Q: The target is a Pseudomonas fimbrial-type adhesion domain-containing protein: MKRQIIAVSLLMVASSVQFANAAASDGTINFTGAITAETCTINVNNNGSSPSVILPTVSTAGMNAVGLTKGSTALNFALTACTGTASNASVFFQGGSGITVNGTVANTAPSGVAATGIALQINDSGNFPVTIGSSNQLTSSLTPIANGNASMAYTVQYVTTNPAPTAGKFAGAVMYSINYQ

The starting binder is a nanobody: EVQVVESGGGLVQPGGSLRLSCAASGFSTGIYGIMDAWYRQAPGNQHERVAIIMFYGKAYYRDSVKGRFTISRDNAKNTGYLQMNSLKSEDTAVYYCATDLRIASSTEGEYAYWGQGTQVTVSS

Predicted structure:
């Protein structure tokens, strides 16, 4: 069934539980997923599983449209000592507070000093933008696990969210988990 | 319900062109598409991302198709397109479109929809 939607992160947000369509109901929500015993040692930018990533300071010059990017910075995931039977891995960047409706990292710096009209865009190893929180991450960007190792090269960059961004500070965070297949 | 239907596949000679369409329907007023994406899968291979277009119009391409393929979107028709020019035998695959529709004021959760696929065959 190719139209199946895997909504692993949405289980707790269901606003209504509906019984089967034989009764008058608004619908049925189906959830599918898996829990694995797979483990790997995770290293991000050679700085453990939860590093701080320093972004370059960039100018607003020429930032006059939505979707312009600057300051592309490595966000490399190294998996080592992987145990289990999974053949592939990818990073699942989790939605939540601090993530924009467009699937980018929001600027959470204090309003008095924050840059405006700027978010962070993550691109995968194929240089495609990641929609943070999207289940599309479960089927894209898969990297083989070979000899207990995988290397997944992401980038993170500033991206404009309006055509007139303002200078200031940027702070943001994203949680992640490894999707094993 | 939201539905996505691909069309426009077929048999073409090397160097030929095809235009794929991705029609989306069944969504309510106020839903905004974040991106349309095209994936492909050849027999024995994993799905690979071919192209993405963001709602603000910026497109991204797999390196092997840059300059030959063009992704576009007609928001008024809720339809995405993939124009494929200078087709090569390695482009032979089932092509799937996917859309990531979000309700503008809703939670961080996402909906991902893809269709049944359309076969593209490049051979003489």
């Amino acid at each position: 069934m190719k139209r199946q939607i895997i909504a692993v992160s949405l289980l707790m947000v269901a606003s209504s539980v509906q019984f089967a369509n034989a009764a008058a109901s608004d619908g049925t929500i189906n959830f599918t997923g898996a829990i694995t015993a797979e483990t790997c040692t995770i290293n991000v930018n050679n700085n453990g599983s939860s590093p701080s990533v320093i972004l370059p300071t960039v100018s607003t010059a020429g930032m006059n449209a939505v979707g312009l990017t600057k300051g592309s910075t490595a966000l490399n995931f190294a998996l080592t000592a992987c145990t289990g039977t999974a053949s592939n891995a990818s990073v699942f960047f989790q939605g939540g507070s601090g993530i924009t409706v467009n699937g980018t990292v929001a600027n959470t710096a204090p309003s008095g000093v924050a840059a405006t009209g700027i978010a962070l865009q993550i691109n995968d190893s194929g240089n495609f933008p990641v929609t943070i929180g999207s289940s599309n991450q479960l089927t894209s960007s898969l990297t083989p696990i070979a000899n207990g190792n995988a290397s997944m090269a992401y980038t993170v960059q500033y991206v404009t969210t309006n055509p007139a961004p303002t200078a200031g500070k940027f702070a943001g965070a994203v949680m992640y988990s490894i999707n094993y297949q | 319900e939201v539905q996505v239907v691909e069309s426009g596949g077929g048999l073409v000679q090397p160097g030929g062109s095809l235009r794929l369409s991705c029609a989306a329907s069944g969504f309510s007023t106020g839903i905004y598409g974040i991106m349309d994406a095209w994936y492909r899968q050849a027999p024995g291979n994993q799905h690979e991302r071919v192209a993405i277009i963001m709602f603000y119009g910026k497109a991204y391409y797999r390196d092997s198709v840059k300059g030959r393929f063009t992704i576009s979107r007609d928001n008024a028709k809720n339809t995405g397109y993939l124009q494929m020019n200078s087709l090569k035998s390695e482009d032979t695959a089932v092509y799937y479109c996917a859309t990531d529709l979000r309700i503008a004021s809703s939670t961080e959760g996402e909906y991902a929809y893809w269709g049944q696929g359309t076969q593209v065959t490049v051979s003489s």

How does it sit?

A: Every structure and binding effect described here is computed, not measured. Numbering is sequential along each chain, with no antibody scheme.

The nanobody rests mostly on target loops. Its Arg49, Ile52, Tyr60 and Arg62 gather around target Phe128, and Arg49 forms a salt bridge with target Asp124. CDR2 also reaches the target's Val66, Gly67, Asn102, Gln121 and Pro129, while CDR1 meets Thr131 and CDR3 meets Val101 and Ser134.

Q: The binder's Thr29, in CDR1, makes no lasting target contact. Does serine in its place undermine what the starting design does well?

A: No, it keeps pace in the predictions. Serine makes no lasting contact either, so the missing methyl probably matters little. The start remains our reference, the best design so far.

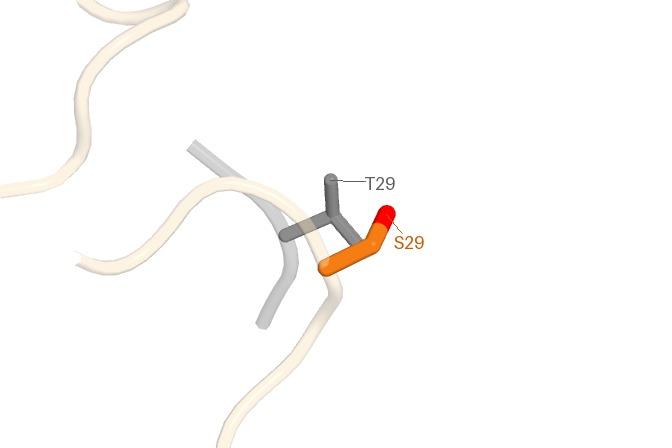
Serine (orange) in place of Thr29 (gray), with no target residue, otherwise blue, near enough to draw. Each close-up shows one of several predicted models, with close polar atoms joined by dashes; the text counts only contacts that most of the models share.

Q: Tyr56 in CDR2 lies against target Val66 and Gly67. Before I order alanine in its place, does that hurt predicted binding?

A: Yes, it suffers badly, and the mutation is dropped. The variant cannot be placed reliably on the target, but a methyl group presumably cannot cover the surface the ring did.

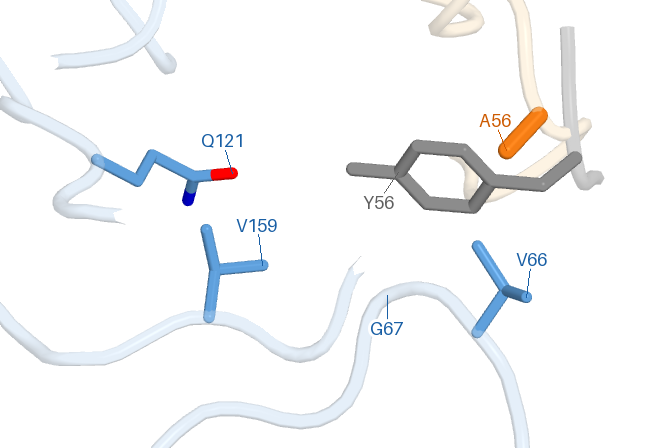
Alanine in place of Tyr56, with target Val66, Gly67 and Gln121.

Q: Take threonine in place of Ile52, methionine in place of Tyr56 and tyrosine in place of Arg102. On the target, the isoleucine touches Phe128, the old tyrosine covers Val66 and Gly67, and the arginine hydrogen-bonds to Val101's backbone. Would this variant bind more weakly or more strongly?

A: Far more weakly, by prediction, so the reference stands. No dependable binding geometry emerges, and with three contact residues changed together, none can be singled out.

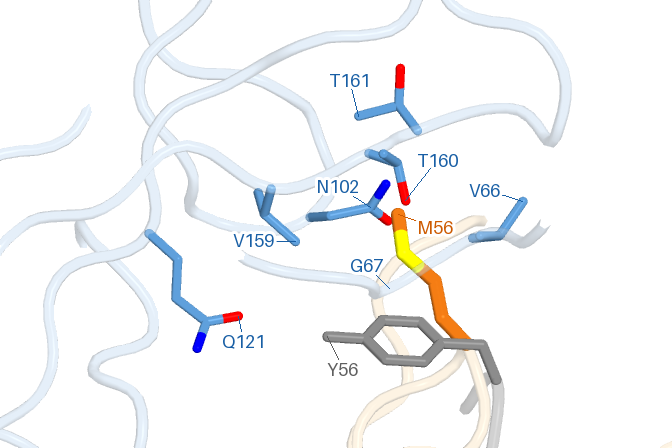
Methionine in place of Tyr56, with target Val66, Gly67, Asn102 and Gln121.

Q: Next come phenylalanine in place of Tyr56, tryptophan in place of Tyr61 and leucine in place of Gly109. Tyr56 has its Val66 and Gly67 patch, Tyr61 grazes target Phe128, and Gly109 has no stable contact. Do they undermine the reference?

A: Yes, predicted binding falls, and they are left behind. The pose is uncertain. Losing the Tyr56 hydroxyl could matter, but so could either bulkier replacement.

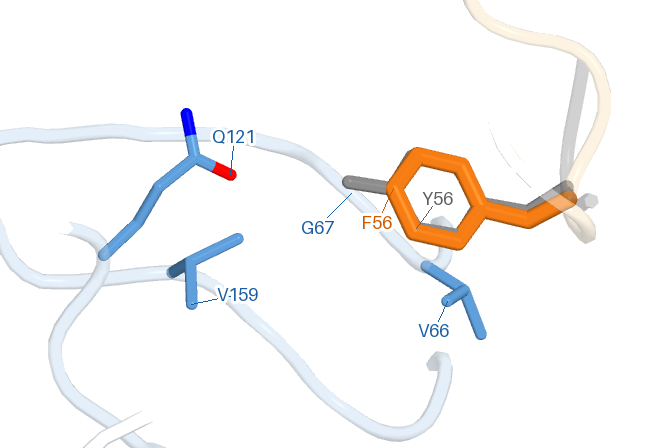
Phenylalanine in place of Tyr56, with target Val66, Gly67 and Gln121.

Q: What about asparagine in place of Tyr61, tyrosine in place of Arg102 and tryptophan in place of Tyr113? Tyr61 skims target Phe128, Arg102 holds target Val101, and Tyr113 in CDR3 has no regular partner. Does binding suffer?

A: Yes, it is predicted to, so none is kept. Without a trustworthy pose, the contacts cannot say why, though losing the arginine's hydrogen bond is a candidate.

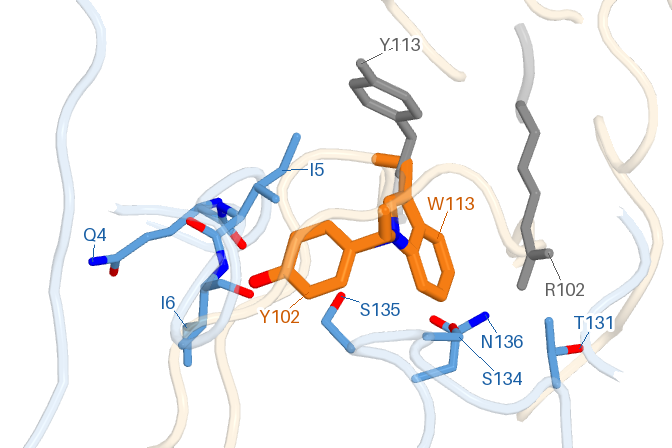
Tyrosine in place of Arg102 and tryptophan in place of Tyr113, laid onto the reference pose, with target Ile5, Thr131, Ser134 and Asn136.

Q: In CDR3, Glu108 has no settled contact, Glu110 rests on target Ser134, and Ala112 brushes target Ser135 and Asn136. With serine, alanine and valine in their respective places, is binding weaker or stronger?

A: Stronger, the predictions say, and this becomes the reference. Ser108 lightly touches target Gly95, Gly96 and Gly133, Ala110 keeps the Ser134 contact, and Val112 settles against Ser135 and Asn136. Binder Asp100 gains a hydrogen bond to target Thr131, and the backbones of binder Thr107 and target Gly96 form another. Shedding two long acidic side chains may let the loop lie closer, though no mutation is isolated here.

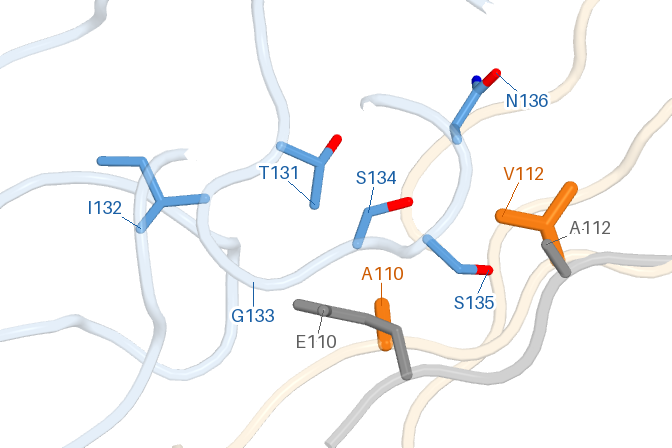
Alanine in place of Glu110 and valine in place of Ala112, with target Thr131 through Asn136.

Q: Arg102 in CDR3 leans on target Val101 and bonds to its backbone. Does glutamate in its place undermine the new reference?

A: Yes, modelled binding weakens, so arginine stays. Glutamate still touches Val101 but loses the hydrogen bond, probably because it cannot donate one to a backbone carbonyl. Bonds from binder Lys58 and Thr107 to target Gly67 and Gly96 also go.

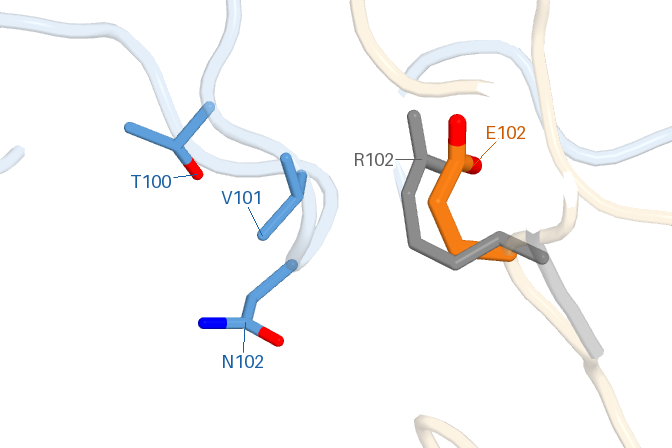
Glutamate in place of Arg102, with target Thr100, Val101 and Asn102.

Q: Tyr32 in CDR1 also hydrogen-bonds to the backbone of target Val101. Before I order phenylalanine in its place, does it hurt?

A: No, it is predicted to be essentially neutral, and the reference is unchanged. The ring lies against target Asn102, which may offset the lost bond.

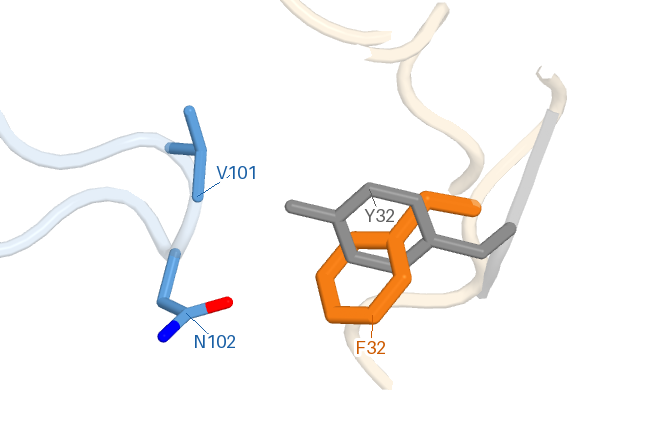
Phenylalanine in place of Tyr32, with target Val101 and Asn102.

Q: Ser106 in CDR3 only just reaches target Val101. Would valine in its place bind more weakly or more strongly?

A: Probably neither, as the predictions are roughly equal, and serine stays. Valine's contact is just as marginal, which may explain the tolerance, although binder Lys58 loses its bond to target Gly67.

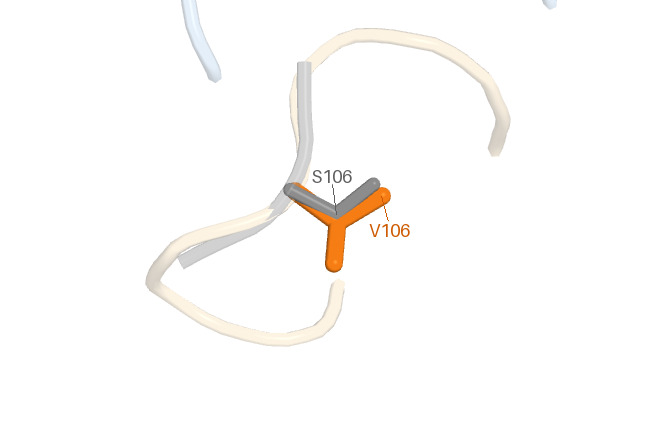
Valine in place of Ser106, with no target residue close enough to show.

Q: Arg102 holds target Val101, and Ala110 sits on target Ser134. Do glutamate in place of the first and proline in place of the second undermine the reference?

A: Yes, predicted binding drops sharply, and the pair is set aside. Glu102 has no lasting contact, and Pro110 meets target Ser135. Binder Ile34 leaves target Thr131, and binder Thr107 loses its backbone bond. Glutamate was unfavorable alone and likely contributes, but this variant cannot show what proline does by itself.

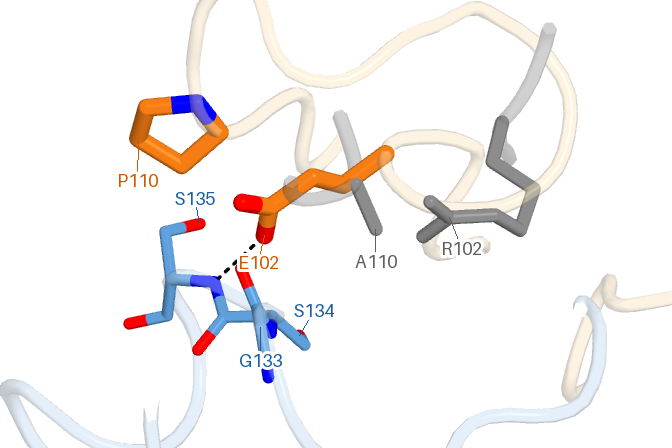
Glutamate in place of Arg102 and proline in place of Ala110, with the earlier binder laid onto the new pose beside target Gly133, Ser134 and Ser135.

Q: Would isoleucine in place of Tyr56, which covers target Val66 and Gly67, hurt binding?

A: Yes, it is expected to suffer, so tyrosine remains. Isoleucine reaches only Val66, while binder Met54 and Phe55 lose their contacts with target Pro129 and Asn102. A hydrophobic side chain alone seems insufficient to seat CDR2.

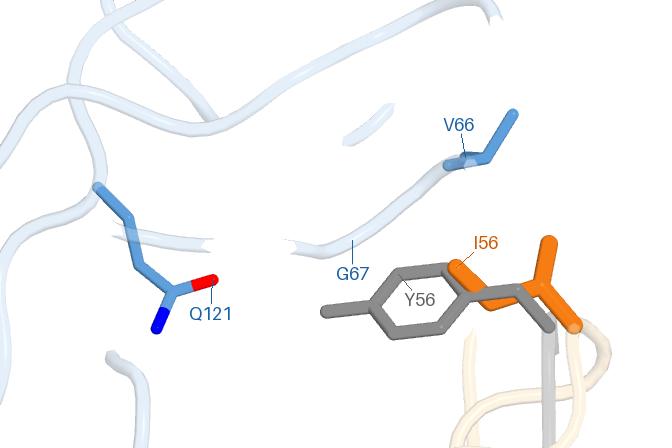
Isoleucine in place of Tyr56, with target Val66, Gly67 and Gln121.

Q: Val112 lies against target Ser135 and Asn136. Alanine in its place restores the starting residue. Weaker or stronger?

A: Stronger, as modelled, making this the reference. Alanine keeps the Asn136 contact, though binder Tyr39 loses a hydrogen bond to target Ser140. The contacts do not explain the gain, but it suggests the earlier CDR3 improvement came from position 108, 110 or both.

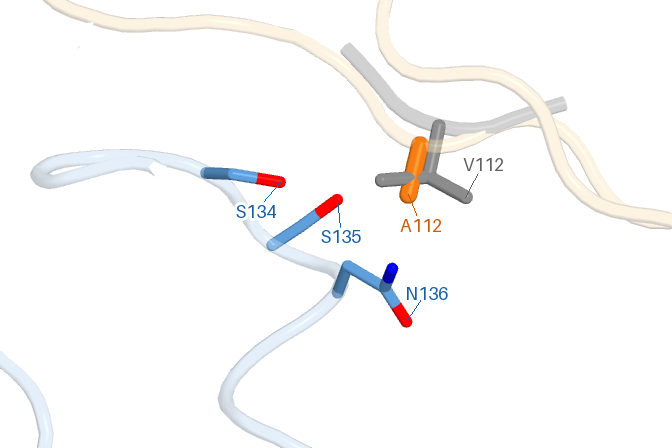
Alanine in place of Val112, with target Ser134, Ser135 and Asn136.

Q: Consider glutamate in place of Tyr32, with tyrosine in place of both Ser106 and Ala110. Tyr32 now lacks a stable contact, Ser106 grazes target Val101, and Ala110 skims target Thr131 and Gly133 through Ser135. Do these undermine the reference?

A: Yes, computed binding weakens, and none carries forward. Glu32 stays unengaged and Tyr106 marginal. Tyr110 bonds to Val101's backbone and presses on Thr131 and Ser134, and binder Tyr39 regains its bond. But binder Ile34 loses target Asn102 and Thr131, and binder Asp100 loses its Thr131 bond. The large ring may displace its neighbors, though the other mutations could contribute.

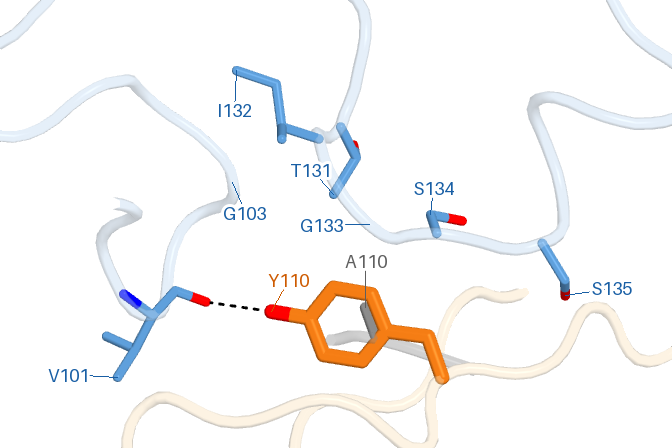
Tyrosine in place of Ala110, with target Val101, Thr131 and Ser134.

Q: Ala110 still only skims that stretch. Before I order proline in its place, on its own, does it hurt?

A: No, it is actually predicted to help, and it joins the reference. Proline fits against target Thr131, Gly133 and Ser134, and binder Arg49 adds packing with target Asp124 and Ser140. The compact ring plausibly fills the space while stiffening CDR3.

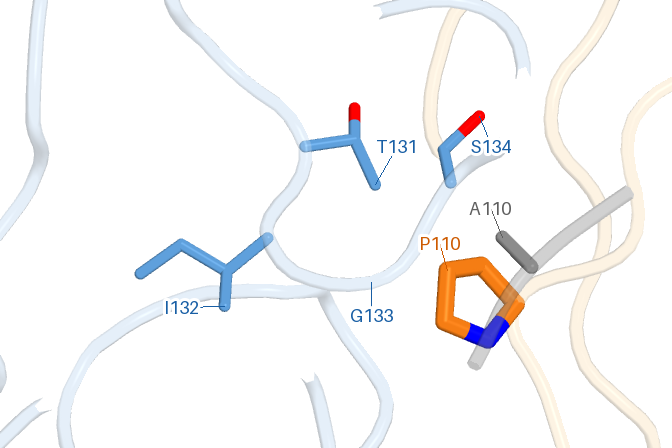
Proline in place of Ala110, with target Thr131 through Ser134.

Q: Neither Thr29 nor Asp36 in CDR1 keeps contact with the target. With serine in place of Thr29 and methionine in place of Asp36, is binding weaker or stronger?

A: Stronger, by prediction, and both carry forward. Neither new residue engages the target, so the contacts offer no explanation. Serine alone was neutral in the starting design, which hints at methionine, perhaps acting through the nanobody's own packing.

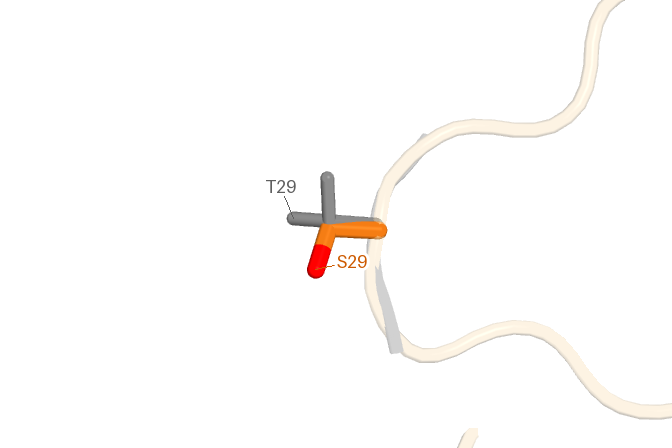
Serine in place of Thr29, with no target residue near enough to appear.

Q: Asp100 hydrogen-bonds to target Thr131, Ser134 and Asn136. Arg102 touches target Val101 and now bonds to Asn102, while Pro110 covers target Thr131, Gly133 and Ser134. Do tyrosine in place of Asp100, leucine in place of Arg102 and threonine in place of Pro110 undermine that?

A: Yes, severely in the predictions, and the reference holds. No reliable pose emerges. Disrupting CDR3's hydrogen bonds is a likely cause, but the three effects cannot be separated.

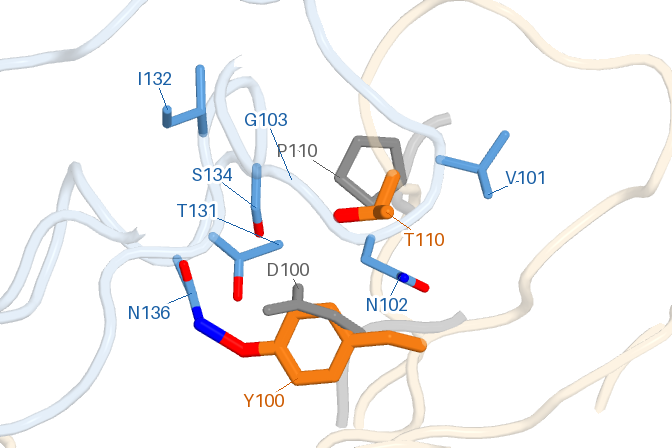
Threonine in place of Pro110 and tyrosine in place of Asp100, with target Val101, Thr131, Ser134 and Asn136.

Q: Which design is best overall?

A: The one with serine in place of Thr29, methionine in place of Asp36, serine in place of Glu108 and proline in place of Glu110. It is predicted to bind far better than the start, with a confidently modelled interface. Its sequence is: EVQVVESGGGLVQPGGSLRLSCAASGFSSGIYGIMMAWYRQAPGNQHERVAIIMFYGKAYYRDSVKGRFTISRDNAKNTGYLQMNSLKSEDTAVYYCATDLRIASSTSGPYAYWGQGTQVTVSS

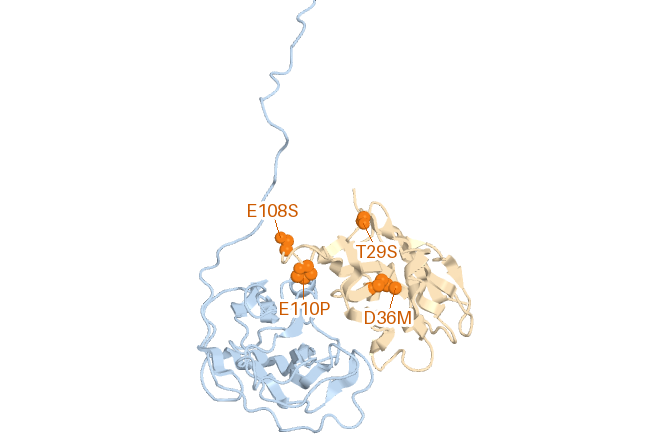
The final complex, with the target pale blue, the binder pale orange and side chains that differ from the start as orange spheres.

Q: What does this target want from a binder?

A: The predictions favor broad packing around target Phe128 and Pro129, from binder Ile52, Met54, Tyr60, Arg49 and Arg62, with Arg49 also pairing with target Asp124. They favor tyrosine at binder position 56, covering target Val66 and Gly67 and, in the final design, joining Tyr60 in hydrogen-bonding to target Gln121. Binder Ile34 and Phe55 add packing on target Asn102, and framework Tyr39 and Trp114 meet target Ser140 and Thr139.

In CDR3, they favor arginine at 102 beside target Val101 and Asn102, and compact proline at 110 against target Thr131, Gly133 and Ser134. Asp100 supplies hydrogen bonds to the same polar stretch, though it is never changed alone. Ser108 and Met36 belong to favored combinations without being isolated.

They disfavor small or branched aliphatic replacements for Tyr56, glutamate at 102, and combinations that disturb Asp100's bonds. Conservative mutations at the margins, such as serine at 29 or phenylalanine at 32, are predicted to change little.